Interviewer: The target is a DUF4255 domain-containing protein from Streptomyces, with this sequence: MALQVPQPPQESRSAAEAGVELLAGLGRVRTAMLLPATADELRLAHPLQMYVIGLADLPGGLDRAQPVAWRYLVQHDSGPVALAETVRDEAGGHVFSQLNYGPFVAGTAGALAAAGREPGDAEVRLLHLPAVHLIAVWLHSPASDTLVPAAPAPPGIEANRAYPVAELFALLARDAPQDVLPPEAEDDRGGG

The starting design is a 92-residue minibinder: MKYKVTPRVQRYIDALKKLAKKENYIGMLIVLDRLFEIVGAKDGAEFYDWLEDYLEERAKEDEEYEILLDKFIDVAGEASSYYRAVVLFFLR

This is the structural model for those sequences.
Amino acid sequence: MALQVPQPPQESRSAAEAGVELLAGLGRVRTAMLLPATADELRLAHPLQMYVIGLADLPGGLDRAQPVAWRYLVQHDSGPVALAETVRDEAGGHVFSQLNYGPFVAGTAGALAAAGREPGDAEVRLLHLPAVHLIAVWLHSPASDTLVPAAPAPPGIEANRAYPVAELFALLARDAPQDVLPPEAEDDRGGG
Amino acid sequence: MKYKVTPRVQRYIDALKKLAKKENYIGMLIVLDRLFEIVGAKDGAEFYDWLEDYLEERAKEDEEYEILLDKFIDVAGEASSYYRAVVLFFLR
């Protein structure tokens, strides 16, 4: 099983490497043991082009997803410690955007591992559906598209499970209520 | 402080504290999206820097804020990336 890993633009990779080197030199890249990692202990792996799609575009499938960033797992011997991101600036150049930490790093690594167990040789992408905060590995081929959600996943969505796109989108279309928001109080509406 | 912590804003921060204790990261992101609107923020990086500074100060006095700060840092990168993508690609 050999997934097709797209080659990032050299400018994107160079920007990500420089950003990781800078932040590691400032002590801002930490291992699972919470010890600072030096730049020479870190390497970029698993380049992923990140696409974004909006809720209004879901009925058409993934045709309207837009490429918006490149992401790289930042690997240490102890495991992945960050996601490095580059974006395009207004001139169209690739610039370092940020390092992401926390549960989506391990979640992305887990979804990539799960995607690697799928049959075939699809092109590996990353999909972000921001309205519901879904991050998923996108296995793209001429015949089909499959999504493998990364943890943490929206309610009702199983992380690390391969979904046909239509099935996942049908589950997302059943919108969970936003019960995490505090209720409106009288002073929020104000007589004003 | 860049934004004012009104009673309404405080209720959203209190919701974040509860969600952080439960490690409900998706719930935190939903609340953060709404809080961004409530404070009238226009720039995600500015909003997240402000909130981090606010939580750092509160965490000096309060363990619940220390927990919230820790989990906020865990999710802030994804929330910041979301606002950048929305501004650059969907508002143009």

How does it sit?

Designer: Every structure and outcome here comes from prediction rather than measurement. The binder's helix 1 follows target residues Val180 to Asp188, forming salt bridges through Arg8 and Arg11. Helix 2 lays mostly nonpolar side chains against target Phe104, Pro152, Val180 and Leu181. Helix 4 makes polar contacts with target strand residues, including Arg71, Gln98 and Asn100.

Interviewer: True or false: the binder substitution Arg84→Asn would outperform the start.

Designer: True, it is predicted to. Arg84, in helix 4, hydrogen-bonds to target Ser97 and Gln98, while asparagine makes no lasting contact, so the contacts don't explain the gain. This variant becomes the reference, the best design so far, on which trials build.

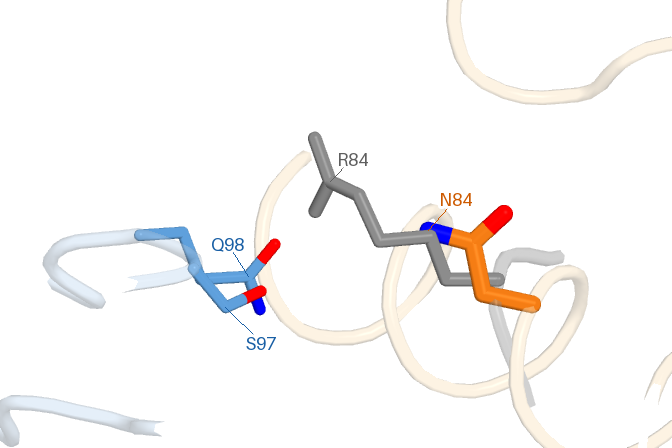
Arg84→Asn beside target Ser97 and Gln98, with the old side chain gray, the new one orange and target residues blue. Here and below, any dashes link polar atoms that lie close in one sampled model; some don't hold up in repeat predictions, and the text doesn't count them.

Interviewer: Does Leu91→Ile make a better or a worse binder?

Designer: Neither; predicted binding stays comparable. In this binder loop, leucine has no stable partner, whereas isoleucine rests against target Ile53 and Gly54. That added packing brings no clear advantage, so the reference stands.

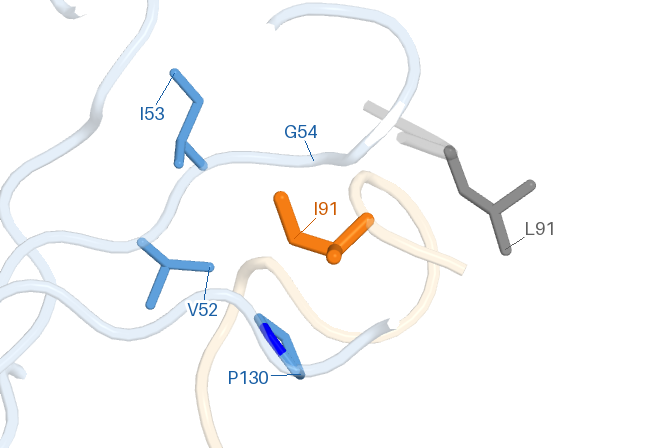
Leu91→Ile near target Ile53 and Gly54, with the old binder laid onto the new pose.

Interviewer: How does Arg8→His + Ile26→Glu + Leu29→Asp + Asp70→Glu affect recognition of the target?

Designer: Predicted recognition suffers greatly, and the variant cannot be placed reliably. In the reference, Arg8 pairs with target Glu184 and Asp188, and Asp70 has no steady contact. On helix 2, Ile26 covers target Pro152, Ala153 and Pro154, while Leu29 meets target Phe104 and His133. Burying acids against those largely nonpolar patches is plausibly costly, but no single substitution can be blamed. None is kept.

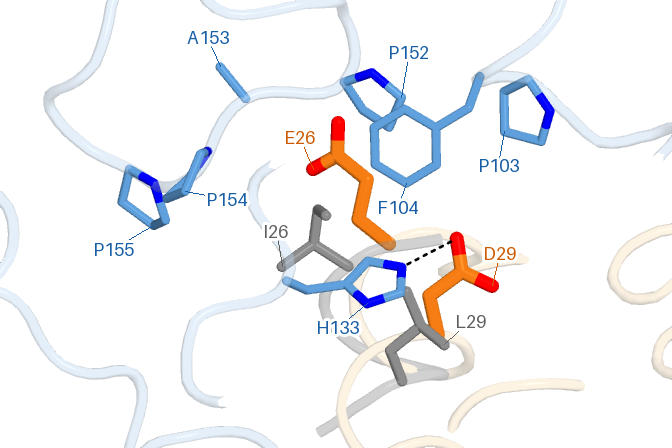
Ile26→Glu + Leu29→Asp with target Phe104, His133 and Pro152 to Pro155.

Interviewer: Does Ser80→Asp give better affinity than the reference has?

Designer: No, about equal predicted affinity. Ser80, in helix 4, grazes target Gln98. Aspartate lies against target Pro130 in a shifted pose, and binder Ser81 loses its hydrogen bond to target Gln98. Gain and loss may cancel, and serine stays.

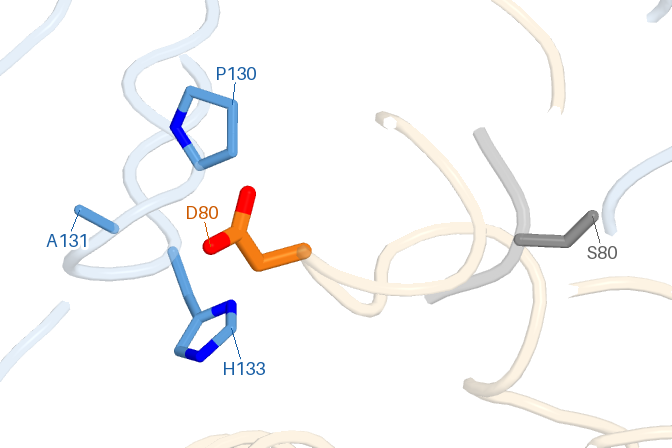
Ser80→Asp near target Pro130, Ala131 and His133, with the old binder laid onto the new pose.

Interviewer: Does the Arg34→Ala variant bind more tightly than the reference?

Designer: No, it is expected to bind far less tightly. Arg34, in helix 2, leans on target Leu181, and with alanine no dependable pose emerges. Arginine has a long hydrocarbon stem, which may supply packing that a methyl group cannot. Arg34 is retained.

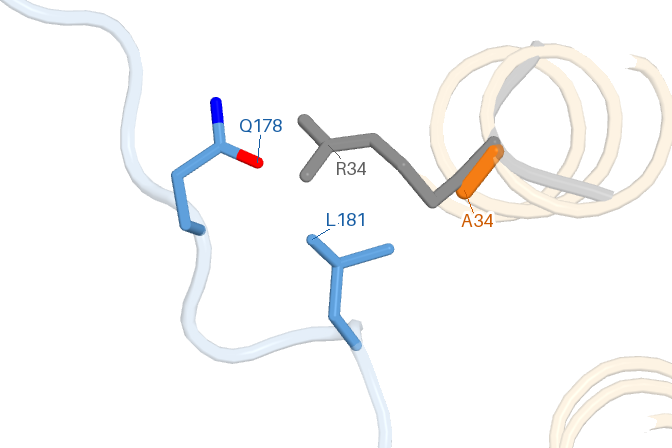
Arg34→Ala near target Gln178 and Leu181, with the variant laid onto the earlier design's pose.

Interviewer: Which better describes Arg11→Val: a stronger binder than the reference, or a weaker one?

Designer: A weaker one, as modelled. Valine preserves this helix 1 position's packing against target Pro182 but cannot form arginine's salt bridges to target Asp187 and Asp188. The pose moves, and binder Arg8 also loses its bridge to Asp188. Charge pairing appears to matter here, and Arg11 stays.

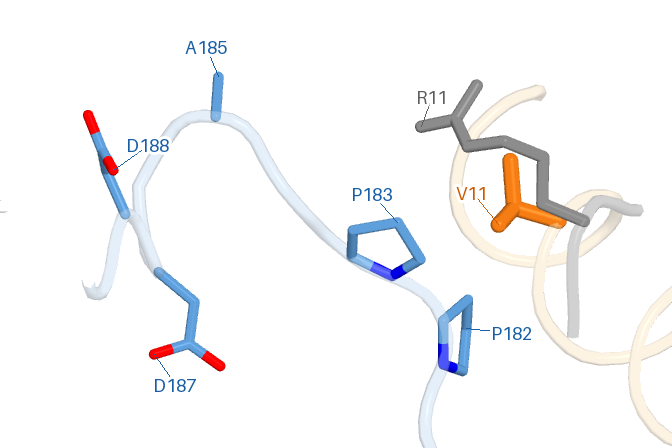
Arg11→Val with target Pro182, Asp187 and Asp188.

Interviewer: True or false: Arg34→Trp would outperform the reference.

Designer: False, it is predicted to underperform. Tryptophan keeps the contact with target Leu181 and adds target Arg189, but the binder shifts. Its Arg11 and Tyr12 leave target Pro182, and Tyr12 loses a hydrogen bond to target Glu184. The bulky ring may fit only at helix 1's expense. The reference is unchanged.

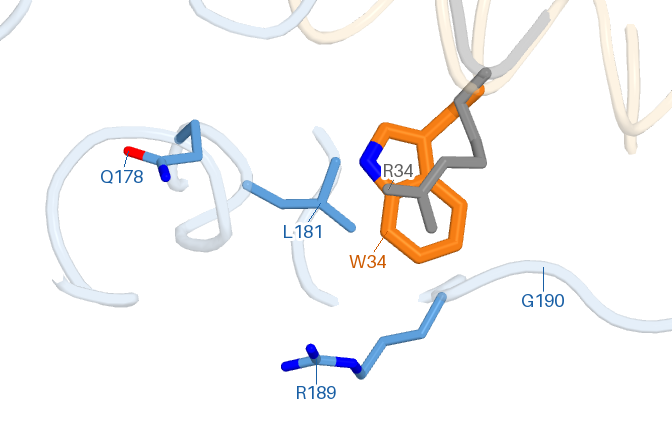
Arg34→Trp with target Leu181 and Arg189.

Interviewer: Would you assess Val75→Ile as a better or a worse binder?

Designer: Neither; it is computed to be comparable. Valine, in helix 4, brushes target Phe104, and isoleucine only skims that residue and neighbouring Pro103. The pose shifts, costing the bridge from binder Arg8 to target Asp188 and the packing of binder Tyr82 against target Pro130, without evident penalty. Valine remains.

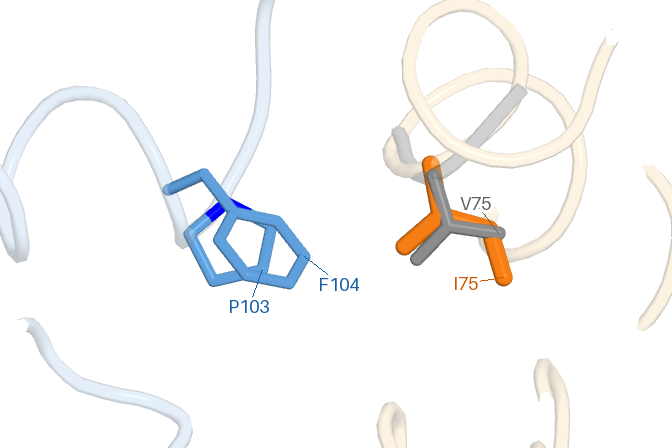
Val75→Ile beside target Pro103 and Phe104.

Interviewer: What does Tyr82→Thr do to recognition?

Designer: Predicted recognition looks essentially the same. The tyrosine, in helix 4, rests on target Pro130, while the smaller threonine just reaches target His128. The ring seems dispensable here, though the substitution is not carried forward.

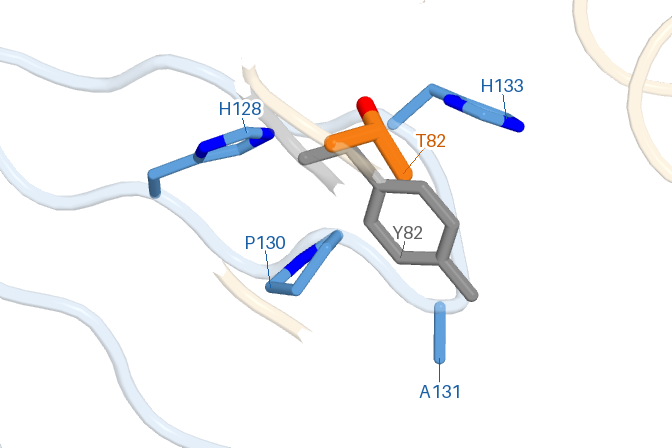
Tyr82→Thr with target His128 and Pro130.

Interviewer: Does Arg8→Asn + Tyr12→Val + Arg34→Leu + Tyr82→Thr give better affinity than the reference has?

Designer: No, poorer predicted affinity. Binder position 8 lets go of target Glu184 and Asp188, position 12 of target Pro182 and Glu184, and position 34 of target Leu181. Thr82 still meets target Pro130. As the pose shifts, binder Arg11 and Leu19 lose contacts too. The shorter side chains probably loosen the hold on this stretch, although their separate effects are unknown. The set is dropped.

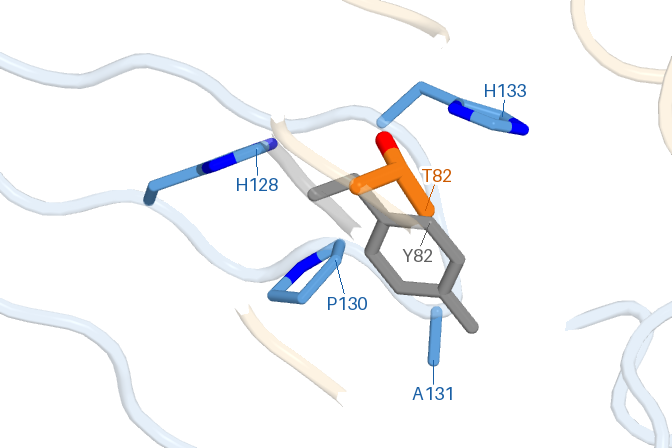
Tyr82→Thr, from the combined trial, with target His128, Pro130 and His133.

Interviewer: Does Ser80→Asn + Asn84→Arg + Phe89→Tyr + Leu91→Ile bind more tightly than the reference?

Designer: Yes, more tightly, by prediction. Asn80 turns a glancing contact with target Gln98 into a hydrogen bond. Unlike the unengaged Asn84, Arg84 forms a salt bridge with target Glu85, lies against target Val87 and hydrogen-bonds to target Ser97 and Gln98. Position 89 moves from target Gln66 to Val68, and Ile91 settles against target Val52, Ile53 and Gln66.

Elsewhere, binder Asn24, Ile26 and Glu78 gain contacts with target Gln178, His133 and Ile135, respectively. Since Ile91 alone ties and Arg84 trails asparagine in the starting design, the substitutions may depend on one another. Together they form the new reference.

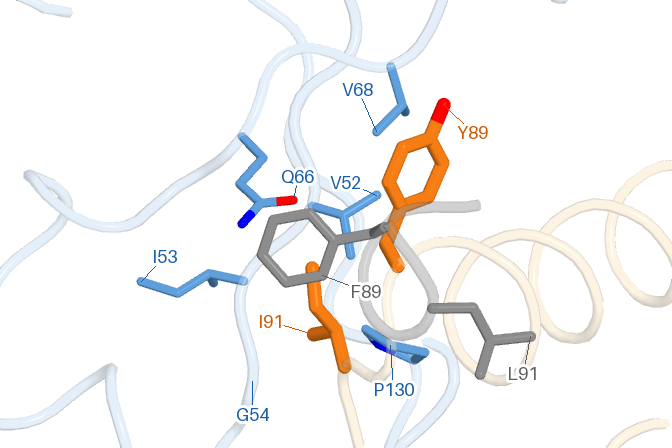
Leu91→Ile + Phe89→Tyr near target Val52, Ile53, Gln66 and Val68, with the old binder laid onto the new pose.

Interviewer: Is the Arg84→Ser variant a stronger binder than this reference, or a weaker one?

Designer: It is expected to be weaker. Serine keeps none of arginine's contacts with target Glu85, Val87, Ser97 and Gln98, and binder Glu78, Ala85 and Tyr89 lose packing as well. Arginine's value may depend on surroundings that let it reach target Glu85, a bridge absent from the start. Arg84 stays.

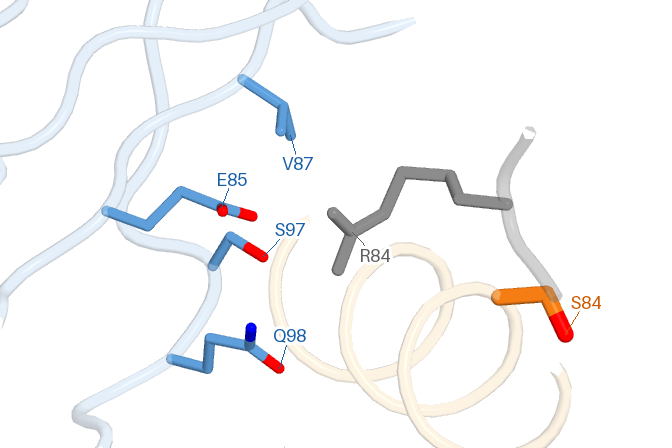
Arg84→Ser with target Glu85, Val87, Ser97 and Gln98.

Interviewer: True or false: Tyr48→Leu would outperform the reference.

Designer: True, according to the prediction. Position 48 is in helix 3, and neither side chain has a persistent target contact, so the interface offers no explanation. An effect on the binder's own packing is possible. Leu48 joins the reference.

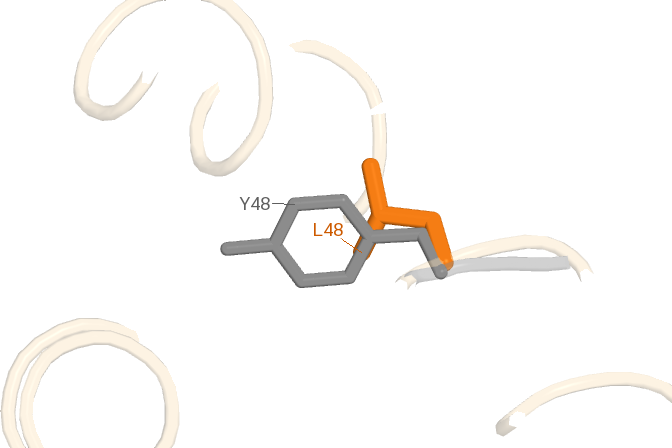
Tyr48→Leu, with no target residue close enough to be drawn.

Interviewer: Does Arg8→His turn this into a better or a worse binder?

Designer: Neither; modelled binding is comparable. Arginine pairs with target Glu184 and touches target Asp188, while histidine hydrogen-bonds to that same glutamate, which may suffice. Binder Ile26 also trades target His133 for Phe104. The reference keeps Arg8.

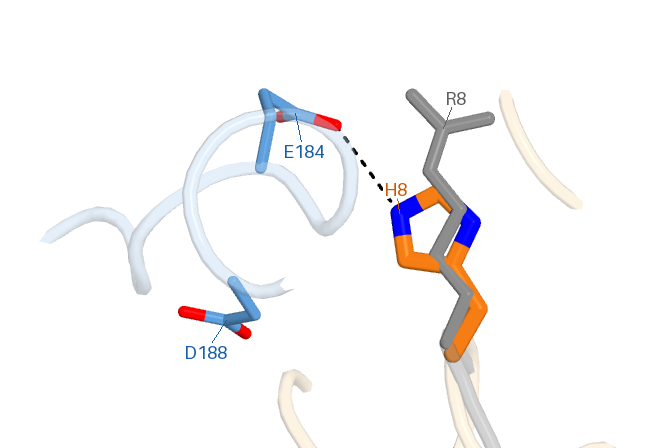
Arg8→His beside target Glu184 and Asp188.

Interviewer: What is the effect of Gly77→Asn on recognition?

Designer: Recognition is predicted to suffer. Asparagine retains this helix 4 position's backbone hydrogen bond to target Gln98, adds packing with target Gln98 and Asn100, and bonds to target Leu99's backbone. Binder Ser81 and Ile91 gain contacts, while Glu78 loses target Ile135. These changes, mostly gains, don't explain the decline, though a side chain here might crowd the interface. Glycine stays.

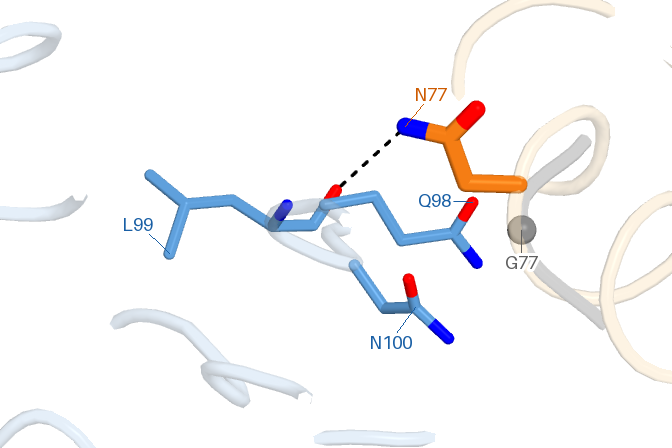
Gly77→Asn with target Gln98, Leu99 and Asn100.

Interviewer: Which design is best overall?

Designer: The one carrying Tyr48→Leu + Ser80→Asn + Phe89→Tyr + Leu91→Ile, with position 84 back at arginine. It is predicted to bind far better than the start, with a confidently modelled interface.

Its sequence is: MKYKVTPRVQRYIDALKKLAKKENYIGMLIVLDRLFEIVGAKDGAEFLDWLEDYLEERAKEDEEYEILLDKFIDVAGEANSYYRAVVLYFIR

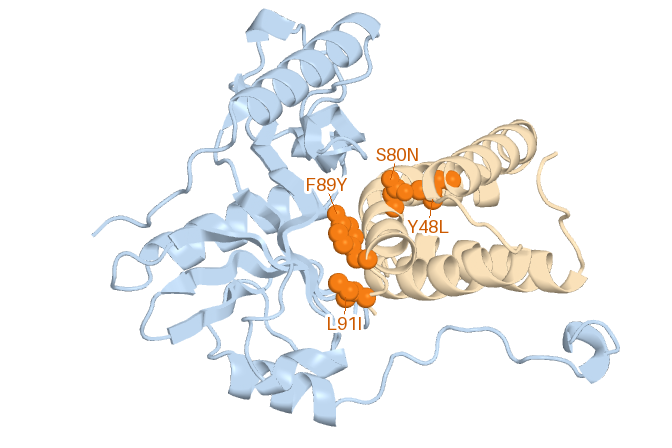
The whole final complex, with the target pale blue, the binder pale orange and side chains that differ from the start as orange spheres.

Interviewer: What does this target want from a binder?

Designer: The predictions favor arginine at binder position 11, facing target Asp188, and at 34, against target Leu181. They appear to favor nonpolar side chains at 26 and 29, though that evidence comes from a combined trial. Along the target's strands, they favor binder Asn80, Arg84, Tyr89 and Ile91 as a set, joining polar bonds with packing. Binder Glu78 pairs with target Arg71 but is never varied. Away from the interface, leucine is preferred to tyrosine at 48, while positions 8, 75 and 82 tolerate the single substitutions tried.

The predictions argue against alanine or tryptophan at 34, valine at 11, serine at 84 within that set, asparagine in place of Gly77 and, more tentatively, acids at 26 and 29.